Scientist: The target is an Actinomycetes transcriptional regulator of the GntR family, possibly just one domain: MARSTLYQLVASELRRTIYSGALGPGDQLPTEAELMLSHQVSRNTVRLALGELVNEGLVTRTPRRGTVVRERRPLLIHPQRELRPQPEETREAFAWAVSQEGRAPSQEIEVSIVHPVEEIASRLELPDEELAVVRRRLRFVDGQPYNTNDSYFPLALVADSEIARPGDITRGANRVLEELGHPQVRVVDDIWARMPTSSETERLQLQSGTPVVVYVRVGYDESDTPVRVAVSVLPADKHLIRYELESR

The starting minibinder is: MKFELSETDDGGYEILLDFDGLNEENLEATVKSLIKLAKEYPKAKDLVKKGIILLVRYFKKEIK

Backbone model:
């Protein structure tokens, strides 16, 4: 005959406290010592209970604040703004969005040429043997890794432009494409979710149980030629994607 | 300057494009290294050839 273990009972009580809102996002849980006293259990039992809550994605360990309820303040992503930026937007879309929330954007960027995998090559409609330039970004908000964005461009299209050079393009790659005579006038967005790879978990410092949203945009120019494939990996607990669509 | 051949997560290859500090002396050394890598990694041969072309094209722009 099976009974709930002590650590499962402690975890259930803490889960209920979080669900009720008595401990909200960003709040510190009681210390291990406080939990030992309040539940009259061993330190190992407390650690197992907290481990279960970490595994469920309800709490996270921090170096300075102990165990806290996981933050749920996602960065708002507006896919339509990238295609139609407002006049006051003087920066690339990610940097703008983060700055509008009063937070500090940064990134690590590497630029390479590659034989793209079939998925990318087919989306770009690249002839066989043709290469792409890939601009790989690991993006940060207030020093925390937030997402990745890998943008692929046909090499033949961009070889002599800033897109094929190292470093950030402050005005954004879409503006450079426009200057080359290839403004993006139509996009196709494919959006799905999956569990992260081990590489993504490491690079994005993901907590256990955090799914990612994969967001792939193909941009087409006025001739209906694909000119960019952007692949973003967005931790699901840190991003909200908003579309604002009108019927007219 | 980093014109480095690396393996991607999916088992393919890419060449990092970093022109910082490019001059005539390191251009020659880099091209020689890339030719050696093309022989060592046949699957990356076309990629390396295109990388060399881009490196030389960039250098020509810099000396004008």
């Amino acid at each position: 005959m099976a009974r709930s273990t002590l650590y499962q009972l402690v975890a259930s009580e803490l889960r209920r406290t979080i669900y009720s809102g008595a401990l909200g996002p960003g709040d510190q849980l009681p210390t291990e010592a406080e939990l030992m006293l309040s539940h009259q259990v061993s330190r190992n039992t407390v650690r197992l209970a907290l481990g279960e809550l970490v595994n469920e994605g309800l709490v996270t360990r921090t170096p300075r604040r102990g165990t806290v309820v996981r933050e749920r303040r996602p960065l708002l992503i507006h896919p339509q703004r990238e295609l139609r930026p407002q006049p006051e937007e003087t920066r690339e879309a990610f940097a703008w969005a983060v700055s509008q929330e009063g937070r500090a954007p940064s990134q690590e960027i590497e630029v390479s040429i590659v034989h793209p995998v079939e998925e990318i090559a087919s989306r770009l409609e690249l002839p066989d043997e043709e290469l792409a330039v890939v601009r790989r970004r690991l993006r940060f908000v207030d020093g925390q890794p937030y997402n990745t964005n890998d943008s692929y461009f046909p090499l033949a299209l961009v070889a002599d432009s800033e897109i094929a050079r190292p470093g950030d393009i402050t005005r954004g790659a879409n503006r450079v494409l426009e200057e080359l005579g290839h403004p993006q006038v139509r996009v196709v967005d494919d959006i799905w979710a999956r569990m992260p790879t081990s590489s993504e978990t490491e690079r994005l410092q993901l907590q256990s149980g955090t799914p990612v949203v994969v967001y792939v945009r193909v941009g087409y120019d006025e001739s209906d030629t694909p000119v960019r494939v952007a692949v973003s990996v967005l931790p699901a607990d840190k991003h909200l994607i908003r579309y604002e669509l009108e019927s007219r | 300057m980093k014109f480095e051949l690396s393996e991607t997560d999916d088992g393919g290859y890419e060449i990092l494009l970093d022109f910082d500090g490019l001059n005539e002396e390191n251009l020659e050394a880099t091209v020689k290294s890339l030719i050696k890598l093309a022989k060592e990694y046949p699957k990356a041969k076309d990629l390396v050839k295109k990388g060399i072309i881009l490196l030389v094209r960039y250098f020509k722009k810099e000396i004008k």

Colleague: All structures and binding effects here are computed rather than measured, so they may be mistaken.

Scientist: What happens with alanine in place of the binder's Leu16 and tyrosine in place of Leu47?

Colleague: That mutant is strongly disfavored by the calculation and has no reliable bound pose. The binder's Leu16 lies against the target's Glu110, and its helix residue Leu47 against the target's Ile113, Val114 and Leu131. Alanine may offer too little surface, or tyrosine too much bulk. The starting design remains our reference.

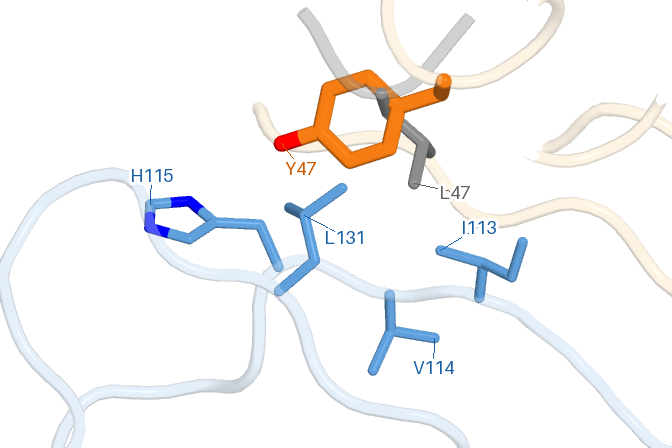
Tyrosine in place of Leu47 near the target's Ile113, Val114, His115 and Leu131, with the old side chain gray, the new one orange and target residues blue. Dashes in these pictures mark polar contacts in a single prediction; the text goes by what most predictions agree on, which may be fewer bonds.

Scientist: And arginine in place of Glu14, with histidine in place of Lys50?

Colleague: The calculation is about neutral, so the reference stays. The binder's Glu14 hydrogen-bonds to the target's Ser112 and forms a salt bridge with its Arg136. Arginine gives those up but pairs with the target's Glu110, which may compensate. Histidine keeps the lysine's contact with the target's Leu131 and adds Leu155.

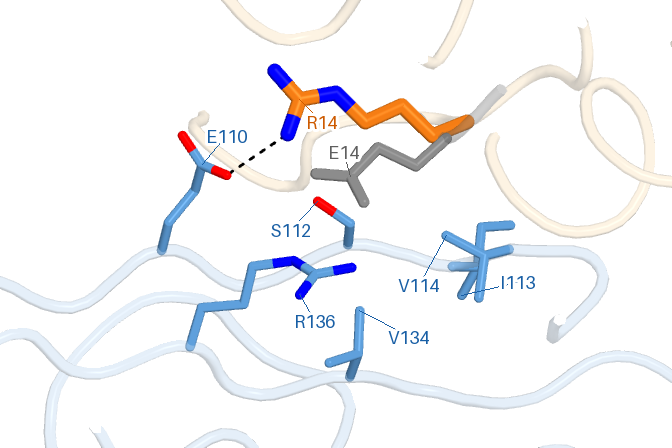
Arginine in place of Glu14, with the target's Glu110, Ser112 and Arg136.

Scientist: What about threonine in place of Leu17, tryptophan in place of Leu47 and valine in place of Tyr58?

Colleague: The calculation strongly disfavors them and cannot place the binder with confidence. The binder's Leu17 covers the target's strand from Val111 to Ile113, and its Tyr58 rests against the target's Arg165. Shorter replacements could lose those contacts, while tryptophan could crowd position 47.

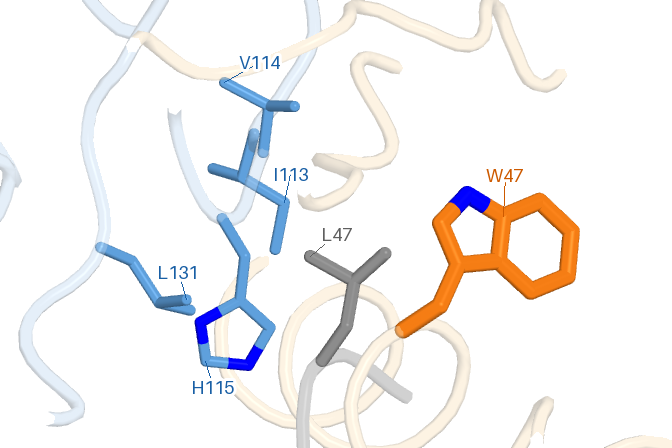
Tryptophan in place of Leu47, overlaid on the reference pose by the target's Ile113, Val114, His115 and Leu131.

Scientist: Suppose we put methionine in place of Leu47 and isoleucine in place of Leu54?

Colleague: This pair is strongly favored and becomes the reference. Methionine keeps the leucine's contacts and also reaches the target's His115, perhaps because its unbranched, flexible chain follows the surface better. Ile54 still meets the target's Ile113 and Ala159, though no longer Leu155, and the binder's Leu17 gains the target's Ala164. Neither mutation can take the credit alone.

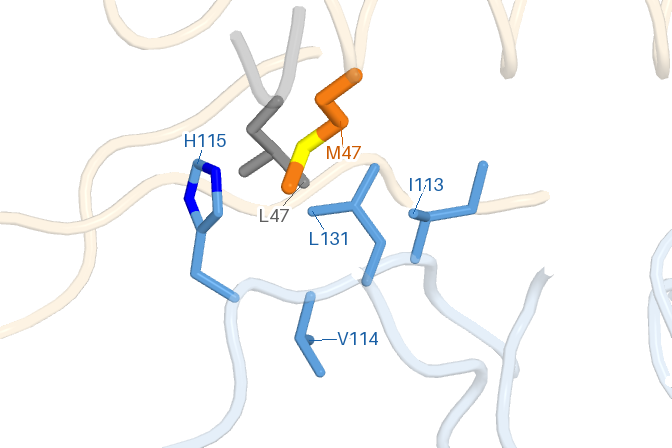
Methionine in place of Leu47, among the target's Ile113, Val114, His115 and Leu131.

Scientist: How about asparagine in place of Gly12, phenylalanine in place of Met47 and tryptophan in place of Tyr58?

Colleague: They are heavily disfavored, with no dependable pose. The binder's Gly12 only grazes the target's His115, but glycine permits backbone shapes that other residues may strain to adopt. The new rings could also fit poorly where Met47 meets that histidine and Tyr58 meets the target's Arg165.

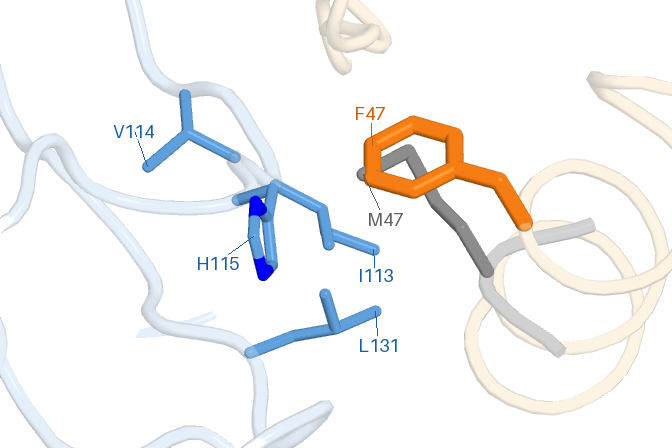
Phenylalanine in place of Met47, beside the target's Ile113, Val114, His115 and Leu131.

Scientist: What comes of tyrosine in place of both Leu17 and Phe19, plus isoleucine in place of Asp46?

Colleague: Again the calculation strongly disfavors the mutant and leaves its placement uncertain. The binder's Leu17 sits among the target's Val111, Ile113 and Ala164, perhaps too snugly for tyrosine. Position 19 brings a new hydroxyl toward the target's Arg165 and Pro166, while the original Asp46 hardly reaches the target's Leu131.

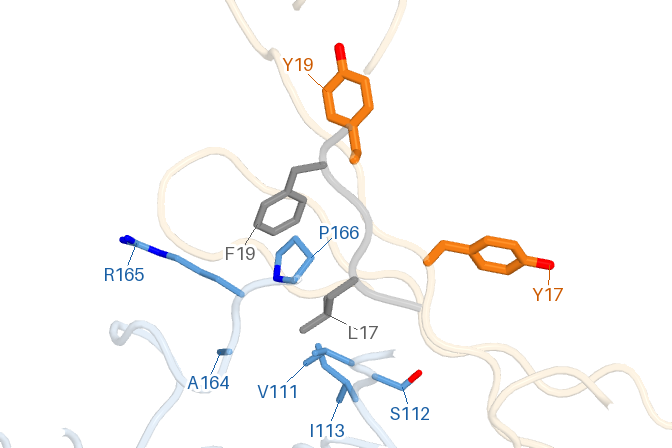
Tyrosines in place of Leu17 and Phe19, overlaid on the reference pose near the target's Val111, Ile113, Arg165 and Pro166.

Scientist: And valine in place of Asp10, with tyrosine in place of Leu16?

Colleague: Strongly disfavored, and no convincing complex emerges. The binder's Asp10 merely brushes the target's Val117, and its Leu16 touches Glu110 of the target. Those modest contacts don't explain the result, though valine might suit the binder's loop less well than aspartate.

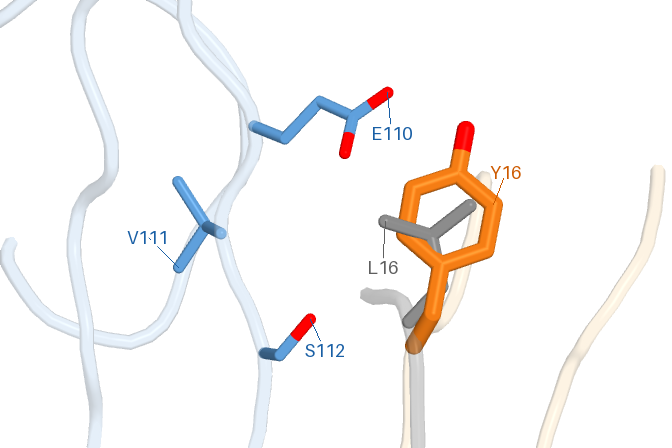
Tyrosine in place of Leu16, overlaid on the reference pose beside the target's Glu110, Val111 and Ser112.

Scientist: What if we have isoleucine in place of Glu14, leucine in place of Ile15 and lysine in place of Leu17?

Colleague: The combination is sharply disfavored and lacks a trustworthy pose. In the reference, the binder's residues 15 and 17 form backbone hydrogen bonds with the target's Ile113 and Val111, pairing strand with strand. Lysine would bring a charge into that largely nonpolar seam, and isoleucine cannot reproduce the glutamate's bonds to the target's Ser112 and Arg136.

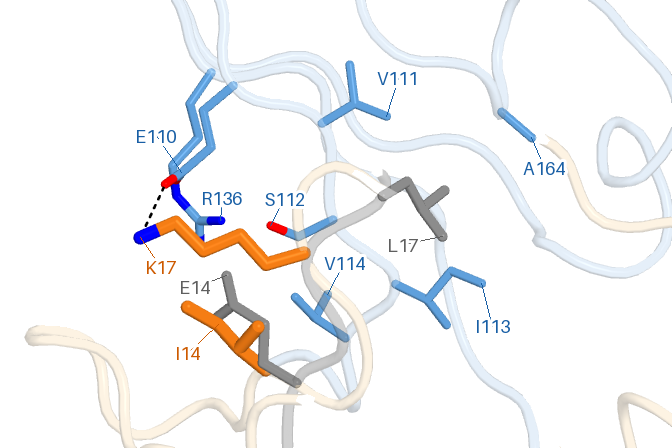
Lysine in place of Leu17 and isoleucine in place of Glu14, along the target's Val111, Ser112, Ile113 and Arg136.

Scientist: How does tyrosine in place of Leu16 fare alongside leucine in place of Met47?

Colleague: The calculation disfavors it by a wide margin. Tyrosine retains the contact with the target's Glu110, but leucine falls short of its His115. The binder's Glu14 also loses its hydrogen bond to the target's Ser112. This fits a preference for methionine, but Tyr16 appears in the previous disfavored pair too and could be responsible.

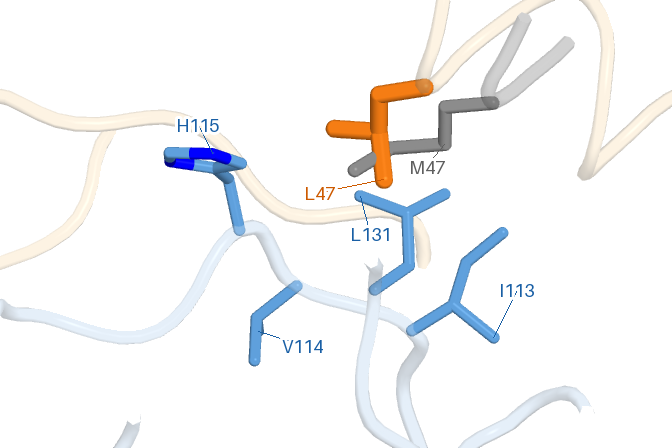
Leucine in place of Met47, with the target's Ile113, Val114, His115 and Leu131.

Scientist: What about threonine in place of both Ile15 and Ile54?

Colleague: That is strongly disfavored, with the binding pose unresolved. The binder's Ile15 pairs through its backbone with the target's Ile113, and its Ile54 nestles against that residue and the target's Ala159. Threonine keeps the branching but is smaller and more polar, which probably weakens packing here or within the binder.

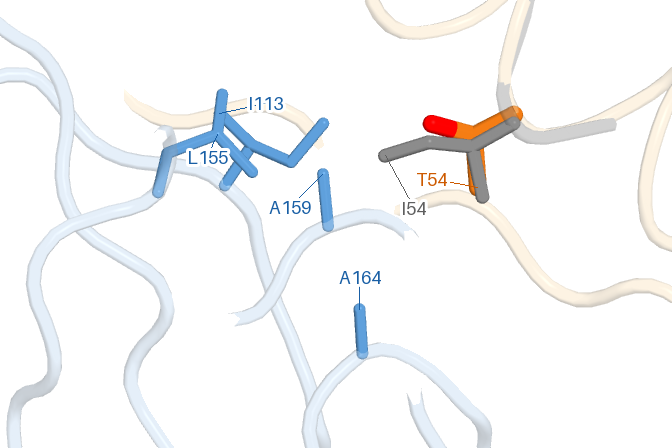
Threonine in place of Ile54, overlaid on the reference pose near the target's Ile113, Leu155, Ala159 and Ala164.

Scientist: And asparagine in place of Glu14, with aspartate in place of Lys50?

Colleague: The calculation comes out strongly against them and settles on no pose. Neutral asparagine cannot keep the salt bridge to the target's Arg136 or, like arginine, form another. Aspartate would put a short, charged side chain where the binder's Lys50 lies against the target's hydrophobic Leu155. Either could be costly.

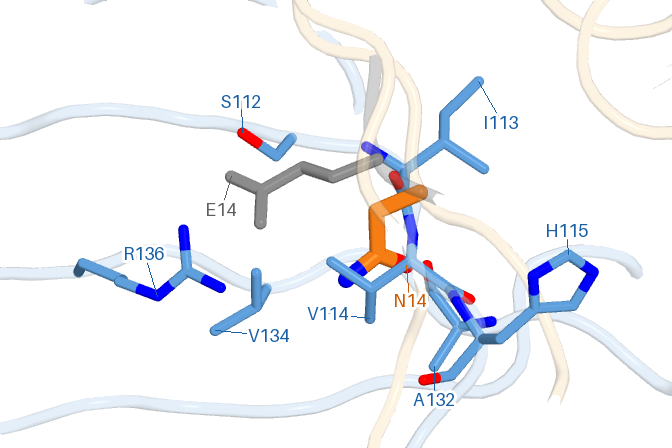
Asparagine in place of Glu14, overlaid on the reference pose by the target's Ser112, Val114 and Arg136.

Scientist: What does asparagine in place of Asp46 do, together with arginine in place of Tyr58?

Colleague: The mutant is heavily disfavored, and its docking is unreliable. The binder's Asp46 has only a glancing contact with the target's Leu131. I suspect position 58 more, since a ring resting against the target's Arg165 becomes a positive charge likely to repel it.

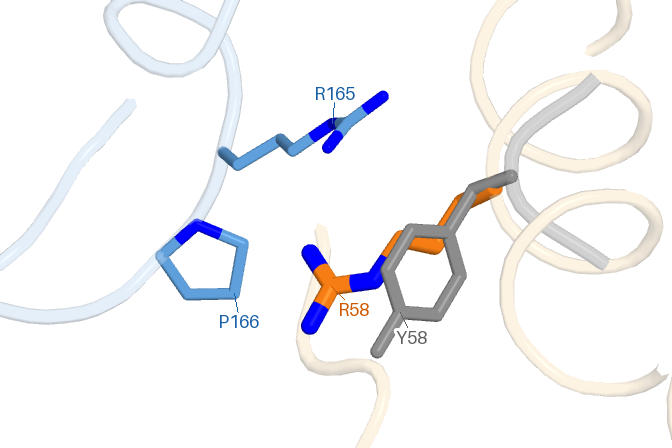
Arginine in place of Tyr58, overlaid on the reference pose next to the target's Arg165 and Pro166.

Scientist: Consider phenylalanine in place of Tyr13, leucine in place of Ile15 and methionine in place of Leu17.

Colleague: These are favored by the calculation, and all carry into the new reference. The backbone hydrogen bonds to the target's His115, Ile113 and Val111 persist, and Phe13 lies against that histidine as tyrosine does. Met17 actually touches less of the target, its side chain keeping only Ile113, so the contacts don't explain the gain. Leu15 is evidently tolerated here, which shifts suspicion for the earlier Leu15 mutant toward Ile14 and Lys17.

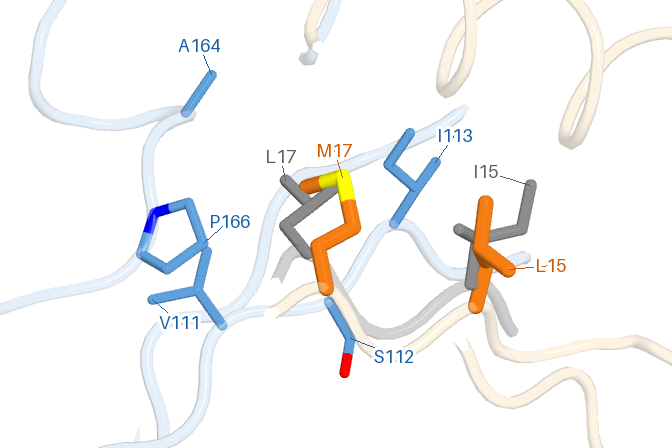
Methionine in place of Leu17 and leucine in place of Ile15, opposite the target's Val111, Ser112 and Ile113.

Scientist: How about lysine in place of Asp46 and isoleucine in place of Val48?

Colleague: The calculation is essentially indifferent, and the reference is unchanged. Lysine gains a salt bridge to the target's Glu130, while neither residue at position 48 makes steady contact. A charge pair at the rim may add little because water competes for both partners.

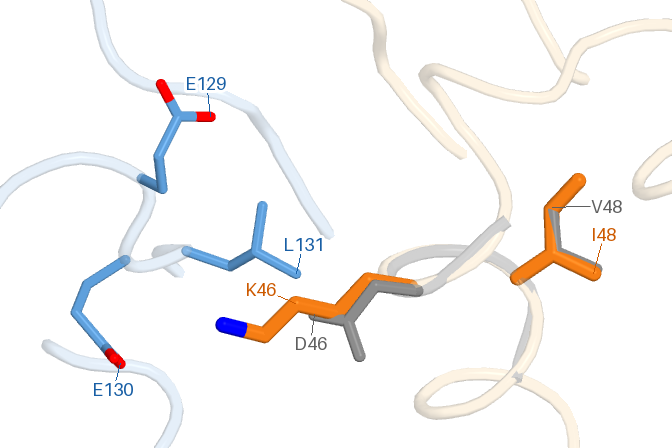
Lysine in place of Asp46 and isoleucine in place of Val48, with the target's Glu129, Glu130 and Leu131.

Scientist: And serine in place of Lys50, with glutamate in place of Lys61?

Colleague: The calculation favors this mutant, making it the reference. The binder's Lys61 pairs with the target's Asp160 but sits near the like charge of its Arg165. Glutamate forms a salt bridge with that arginine, while the binder's Arg57 takes over Asp160. Serine only skims the target's Leu155, which Lys50 leans against. Better charge matching is a plausible cause, though the mutations aren't separated.

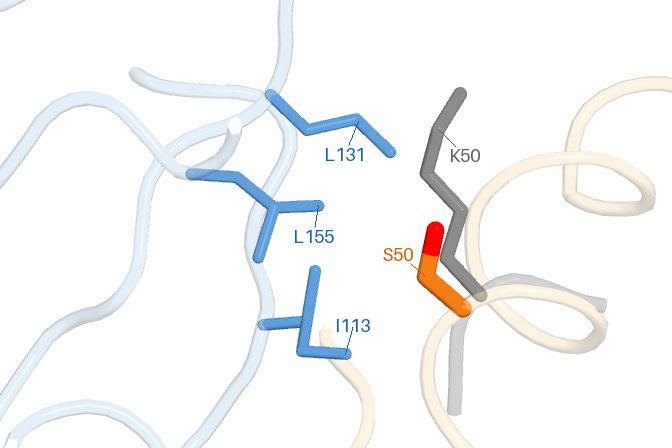
Serine in place of Lys50, near the target's Ile113, Leu131 and Leu155.

Scientist: What happens with isoleucine in place of Met17 and phenylalanine in place of Met47?

Colleague: They are strongly disfavored, yielding no credible pose. The binder's Met17 now touches the target's Ile113 and Pro166, and branching beside the backbone may fit badly there. Every mutant with an aromatic ring at 47 has lost its pose, suggesting limited room, although each carries other mutations.

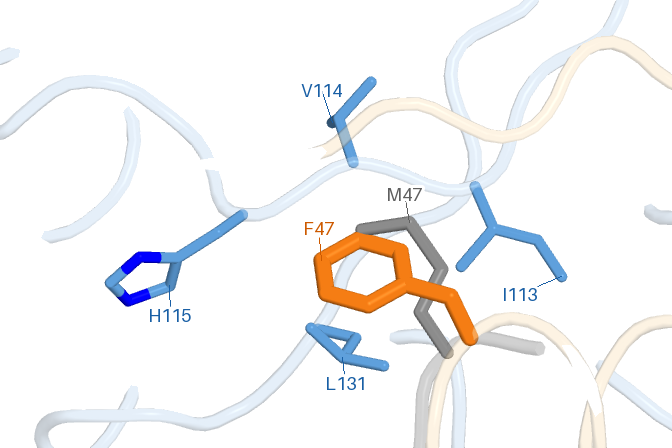
Phenylalanine in place of Met47, by the target's Ile113, Val114, His115 and Leu131.

Scientist: What about lysine in place of Phe19 and threonine in place of Asp46?

Colleague: This one is also strongly disfavored. Lysine keeps the contact with the target's Pro166 and adds Gly167, while threonine, like aspartate, scarcely meets its Leu131. The binder's Met17 trades the target's Pro166 for Val111. These shifts hardly explain the drop, but a ring may cover proline better or support the binder's fold.

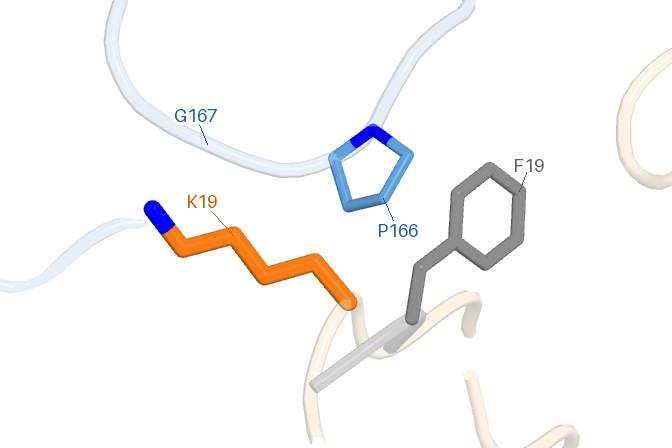
Lysine in place of Phe19, beside the target's Pro166 and Gly167.

Scientist: And methionine in place of Phe13, with valine in place of Ala44?

Colleague: The calculation disfavors that, though less severely. Met13 keeps its backbone pairing with the target's His115 but loses the ring's packing and another hydrogen bond there. Valine also loses the alanine's faint touch on that histidine. Poorer coverage of it may be the cost.

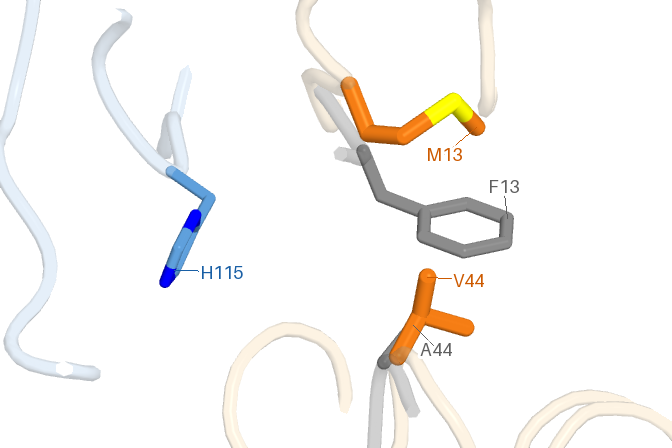
Methionine in place of Phe13 and valine in place of Ala44, with the target's His115.

Scientist: Which design is best overall, and what does this target want?

Colleague: The best carries Phe13, Leu15, Met17, Met47, Ser50, Ile54 and Glu61. It is strongly favored over the start and has a confidently predicted interface: MKFELSETDDGGFELLMDFDGLNEENLEATVKSLIKLAKEYPKAKDMVKSGIIILVRYFKEEIK

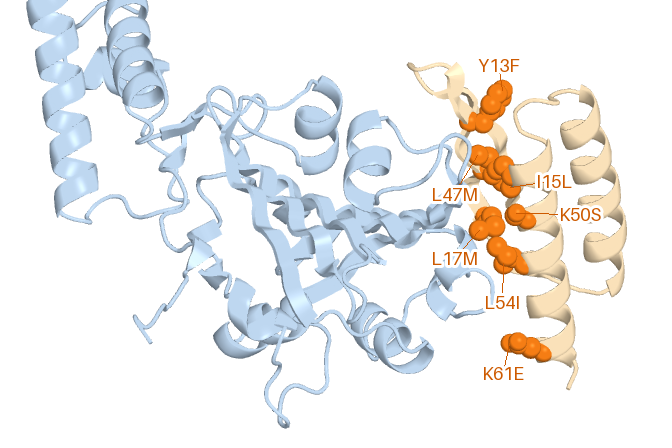
The whole final complex, with the target pale blue, the binder pale orange and side chains that differ from the start as orange spheres.

Colleague: The predictions favor a binder strand whose residues 13, 15 and 17 pair with the backbone of the target's His115, Ile113 and Val111. That strand does best with an aromatic ring at 13, leucine at 15 and 16, and methionine at 17, followed by phenylalanine at 19 against the target's Pro166. Glutamate at 14 suits the target's Arg136, though arginine appears tolerated.

On the binder's helix, they favor flexible methionine at 47, against the target's Ile113, Val114, His115 and Leu131, and isoleucine at 54, finally against its Ala164. The binder's Arg57 matches the target's Asp160, while its Tyr58 and Glu61 engage the target's Arg165.

The predictions argue against aromatic rings at 16 or 47, polar or beta-branched residues at 17, threonines at 15 and 54, and positive charge facing the target's Arg165. Because these mutations come in combinations, each preference remains an inference.